Engineer: An isoleucine sits amid the helical binding site of our target, a globin domain-containing protein from Arachis.

The target sequence is: MEFTEEQEALVVNSWDVLKNNSADLGLKFFLKIFSAAPAATALFSYLKDSKVPLDQNPKLKTHATIVFVMIGESAIQLRKTGKAMDESDLKHLGAVHFKFGVLHEHFQVARKALLETIKEGGGELWSPALSNAWGVAYDHLVASIESQIK

The starting nanobody is: QVQLVETGGGLVQAGGSLRLSCAASGSISSIREMGWFRQAPGKEREFVATIFPRLGITYYADSVKGRFTISRDNGKNMVYLQMHSLKPEDTAIYYCAAALWFALGDEEDYDYWGQGTQVTVSS

Analyst: That is target I66, numbering sequentially along each chain rather than by an antibody scheme. Binder F52, L55 and I57 in CDR2 and F102 in CDR3 gather around it, while binder R32 and D106 form salt bridges with target D89 and K59, respectively. Every structure and outcome here is a computer prediction, not a measurement.

Engineer: What does F52Y do in the first round?

Analyst: It is expected to hurt, so F52 stays. Either ring rests on target I66, but binder L104 loses its backbone hydrogen bond to target K59 while gaining contact with target Y46. That lost bond may be the cost.

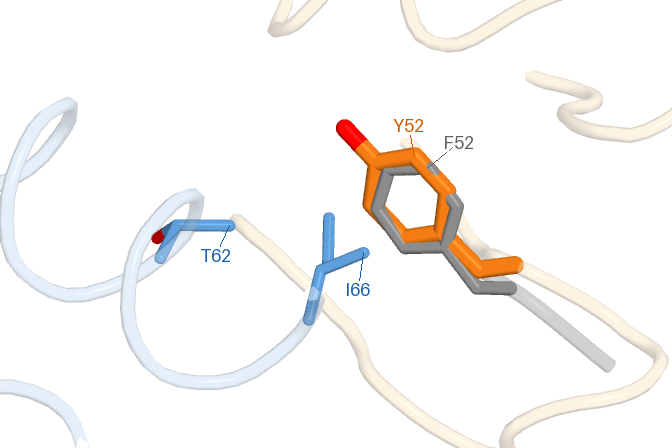
F52Y beside target T62 and I66, with the old side chain gray, the new one orange and target residues blue. The close-ups each come from a single predicted structure, whose polar contacts are dashed; only those that persist from model to model count as bonds in the text.

Engineer: And I57Y?

Analyst: That variant is predicted to bind far more weakly. Binder I57 lies against target T65, I66 and V69, whereas the tyrosine cannot be placed reliably. Its ring may be too bulky there.

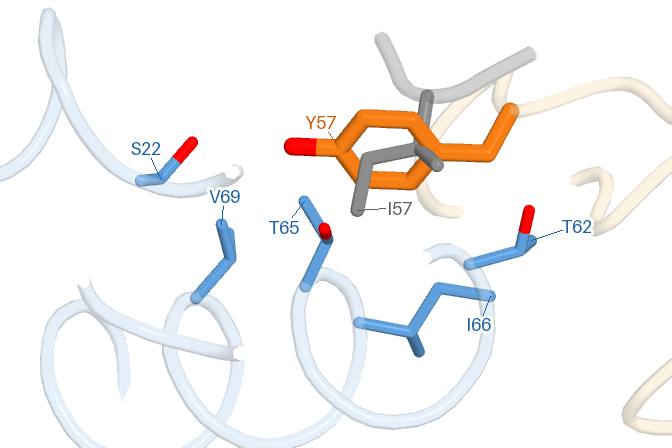
I57Y with target S22, T62, T65, I66 and V69.

Engineer: What about F52Y+L55F+D109K?

Analyst: Together they are expected to help, making this the best design so far. Binder F55 keeps leucine's contacts with target I66 and M70 and adds V69. Binder Y52 still meets target I66, and position 109 has no stable contact before or after. Wider hydrophobic coverage is a plausible reason, but no single mutation can take the credit.

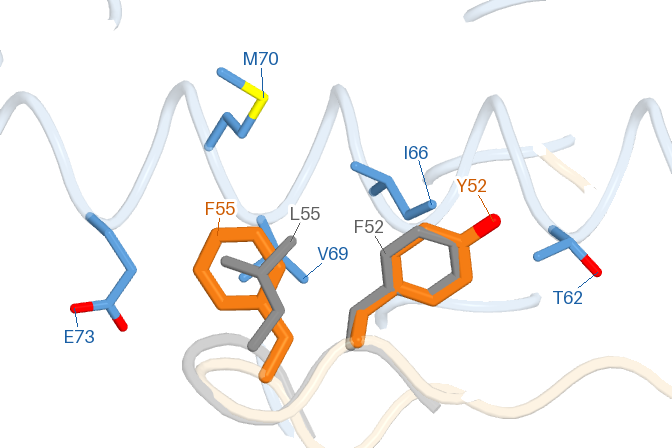
L55F and F52Y with target T62, I66, V69, M70 and E73.

Engineer: Building on that, how does I57F fare?

Analyst: Much weaker binding is predicted, so I57 stays. The ring adds target V69 to the contacts with T65 and I66, but binder D106 loses its salt bridge to target K59. Accommodating a ring here may disturb the fit elsewhere.

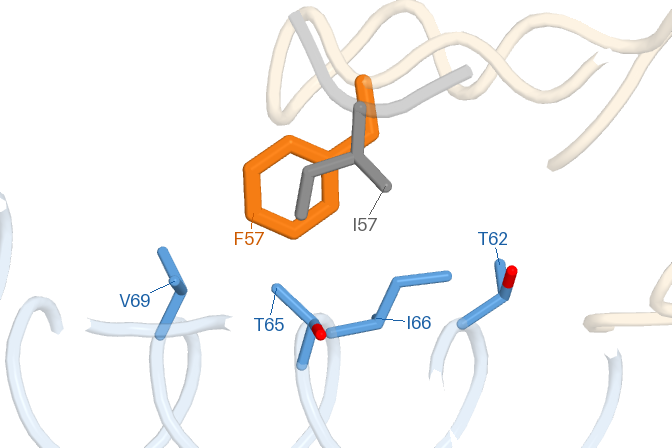
I57F with target T62, T65, I66 and V69.

Engineer: And F55W+W101R+F102W?

Analyst: This set is expected to hurt badly and is dropped. Binder W101 contacts target M70, D89, H92 and L93, whereas arginine only grazes H92. Binder W55 adds target E73, and W102 trades target M70 for H63. Lost packing at 101 or crowding by the new tryptophans could be responsible.

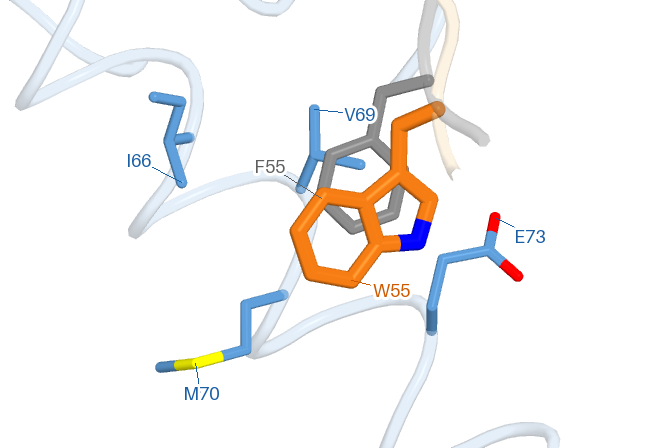
F55W with target I66, V69, M70 and E73.

Engineer: What happens with I57D?

Analyst: Predicted binding falls steeply. Isoleucine's packing against target T65 and I66 gives way to an uncertain placement. A charge probably suits this largely nonpolar patch poorly, and I57 is retained.

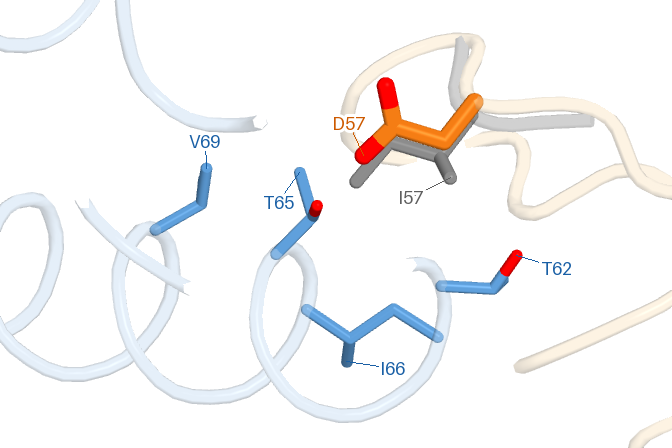
I57D laid onto the earlier design's pose, with target T62, T65, I66 and V69.

Engineer: How about L100H in CDR3?

Analyst: Binding is predicted to stay about the same, so L100 remains. Both side chains merely brush target H92, which suggests little is at stake.

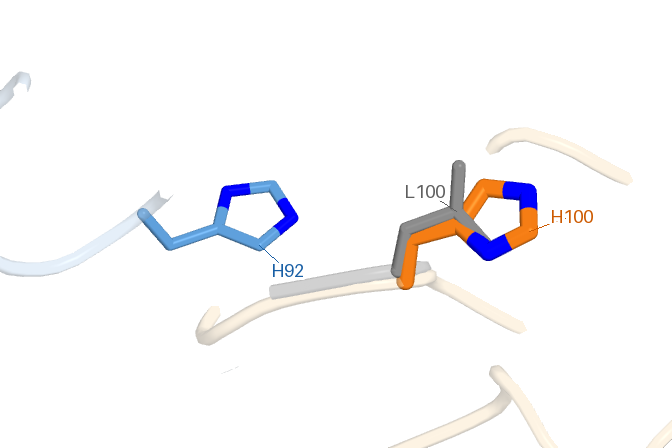
L100H beside target H92.

Engineer: And Y59H in CDR2?

Analyst: It is expected to hurt and is set aside. Binder Y59 spans target P58 and K59, while histidine reaches only P58. The smaller, more polar ring probably covers that surface less well.

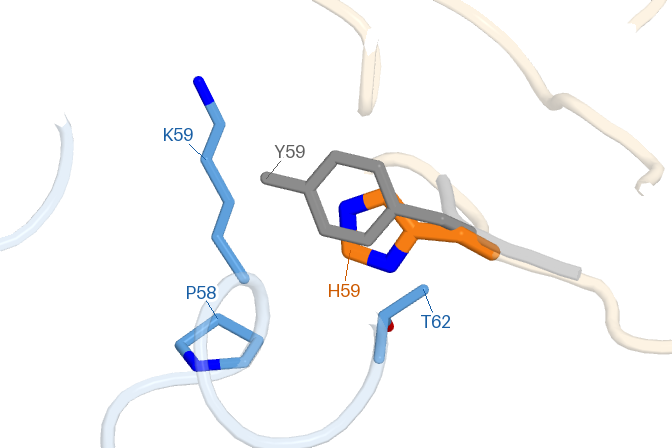
Y59H with target P58, K59 and T62.

Engineer: What does Y59I do there?

Analyst: It is predicted to bind far more weakly, so Y59 stays. The nanobody shifts, taking residue 59 from target P58 and K59 over to I66 and V69. New polar contacts form, but binder W101 leaves target M70 and L93, and binder F102 leaves target I66. The tyrosine may help set the binder's orientation.

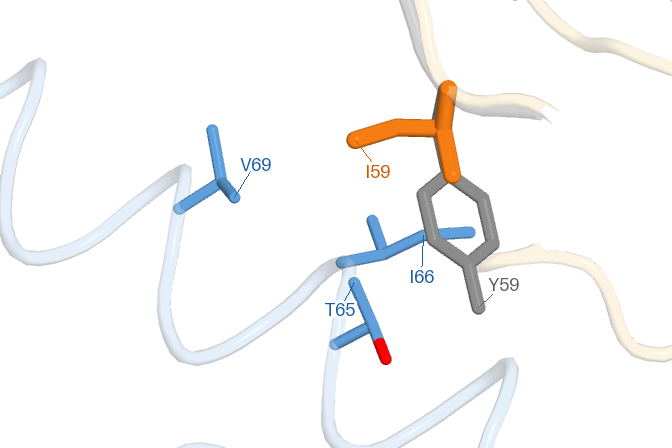
Y59I with the old binder laid onto the new pose, beside target T65, I66 and V69.

Engineer: And L104V in CDR3?

Analyst: Expect it to hurt considerably. Binder L104 touches target Y46, T62 and H63, and its backbone hydrogen-bonds to target K59. Valine keeps only T62, presumably for lack of reach, so leucine is kept.

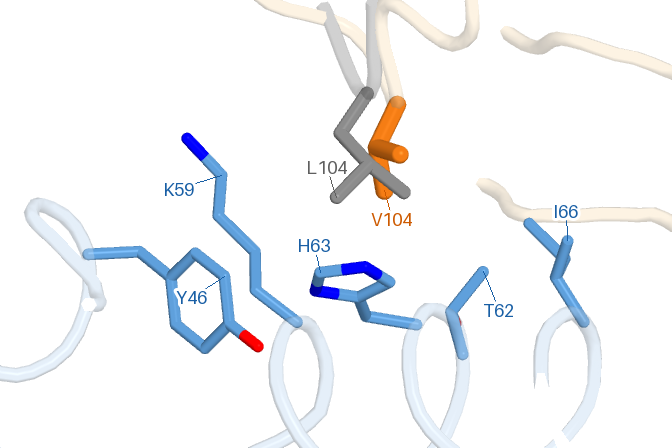
L104V with target Y46, K59, T62, H63 and I66.

Engineer: What comes of F102I?

Analyst: Tighter binding is predicted, and this becomes the best design so far. Isoleucine keeps target I66 and exchanges M70 for H63, while binder W101 swaps target M70 for V96. A compact, branched side chain may fit this helix better than a flat ring.

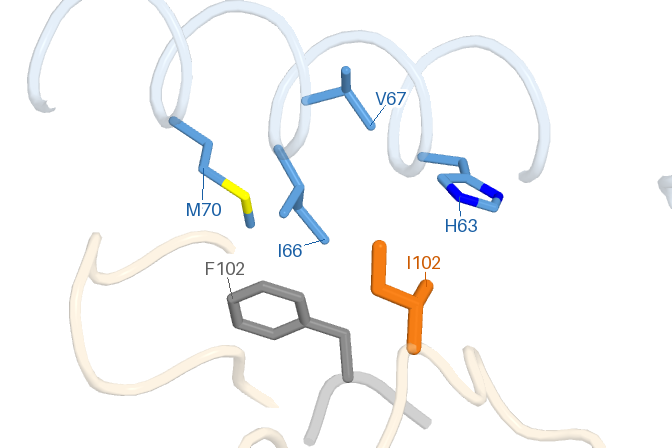
F102I with target H63, I66, V67 and M70.

Engineer: And L104A on that design?

Analyst: It is expected to hurt a great deal and is discarded. Alanine still touches target T62 and H63, but the backbone hydrogen bond to target K59 goes, as does binder Y59's contact with that lysine. As with valine, shortening seems to loosen this region.

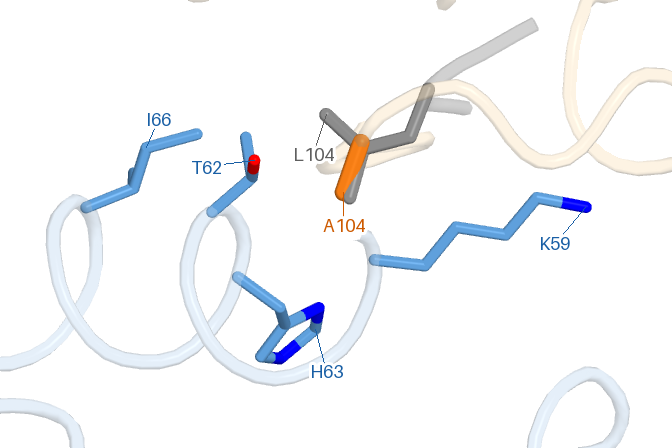
L104A with target K59, T62, H63 and I66.

Engineer: What about R32L in CDR1?

Analyst: The prediction is weaker binding, so R32 stays. Arginine pairs with target D89 and leans on H92, whereas leucine touches target M70 instead. That nonpolar contact apparently cannot replace the salt bridge.

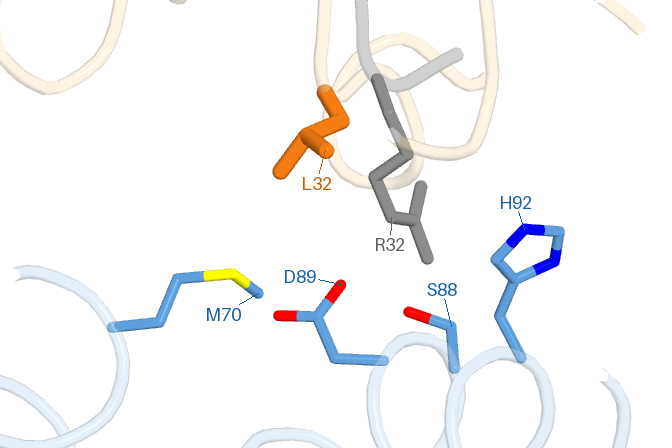
R32L with target M70, S88, D89 and H92.

Engineer: How does the round with W101A go?

Analyst: The mutation is expected to help and joins the best design so far. Tryptophan rests on target H92 and V96, while alanine scarcely reaches H92. Binder L104 gains packing against target K59, so perhaps the loop settles better, but the contacts do not clearly explain the gain.

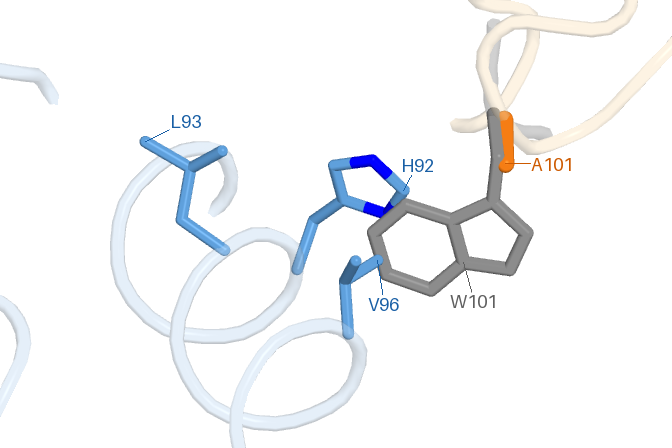
W101A with target H92, L93 and V96.

Engineer: And Y59F+I102V+L104I?

Analyst: The combination is predicted to bind more weakly and is not kept. All three positions retain their partners, binder F59 adds target T62, and I104 gains a backbone hydrogen bond to target K59. The contacts do not account for the decline, and no mutation can be singled out.

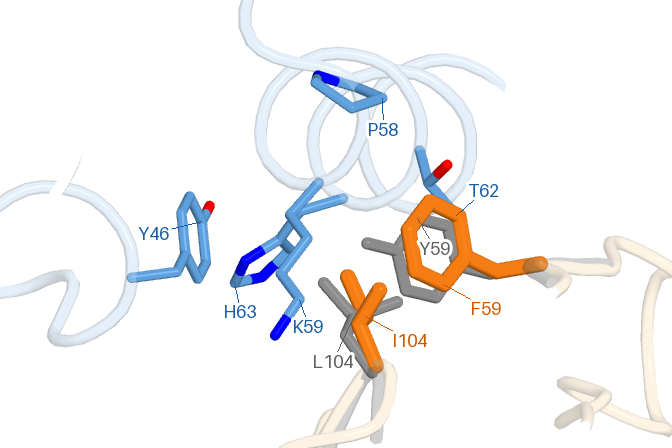
L104I and Y59F with target Y46, P58, K59, T62 and H63.

Engineer: What about F55H+Y59Q+L104D?

Analyst: Far weaker binding is expected, so these are dropped too. The original side chains cover a stretch of target from P58 to E73, and the variant has no dependable pose. Making all three more polar probably removes too much hydrophobic packing, though their separate effects are unknown.

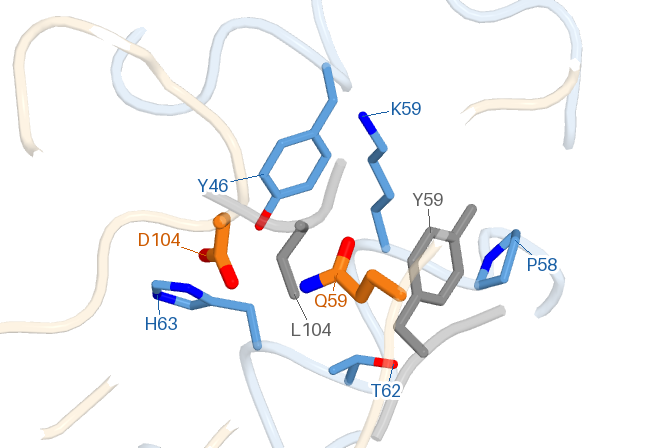
L104D and Y59Q with target Y46, P58, K59, T62 and H63.

Engineer: And F55P?

Analyst: It is expected to hurt severely, and F55 stays. The ring covers target V69, M70 and E73, while proline reaches I66 and V69. Proline offers less surface and may also constrain the loop unfavorably.

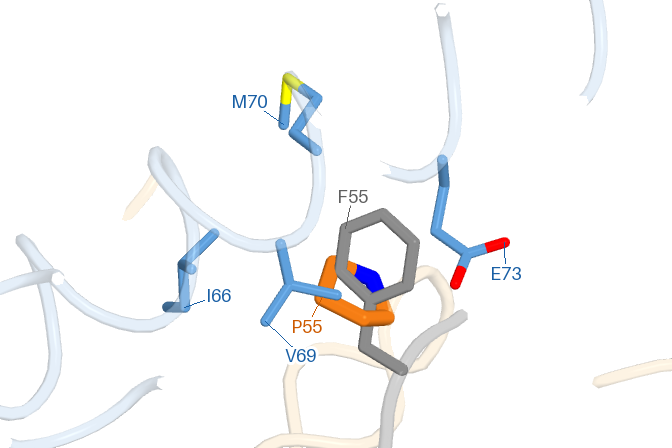
F55P with target I66, V69, M70 and E73.

Engineer: Which design is best overall?

Analyst: The one carrying F52Y+L55F+W101A+F102I+D109K, which is predicted to bind far more tightly than the start. Its confidently modelled interface also includes a salt bridge from binder R54 to target D89 and a hydrogen bond from binder K109 to target S45.

Its sequence is: QVQLVETGGGLVQAGGSLRLSCAASGSISSIREMGWFRQAPGKEREFVATIYPRFGITYYADSVKGRFTISRDNGKNMVYLQMHSLKPEDTAIYYCAAALAIALGDEEKYDYWGQGTQVTVSS

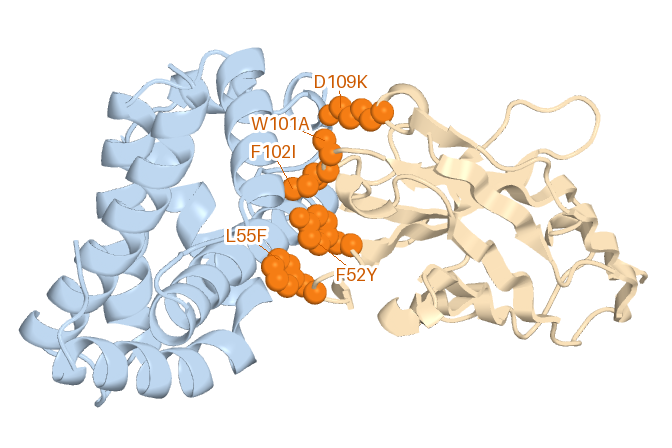
The final complex, with the target pale blue, the binder pale orange and side chains that differ from the start as orange spheres.

Engineer: So what does this target want from a binder?

Analyst: The predictions favor closely fitted hydrophobic side chains around target I66, V69 and M70: on the binder, phenylalanine at 55 and isoleucine at 57 and 102. They also favor binder Y59 against target P58 and K59, binder L104 against target T62 and H63, and binder R32 opposite target D89. Alanine is preferred to tryptophan at 101, at least alongside I102, while Y52 and K109 are supported only in combination with F55.

On the binder, the predictions argue against rings or aspartate at 57, proline at 55, histidine or isoleucine at 59, shorter side chains at 104, and making several packing positions polar at once.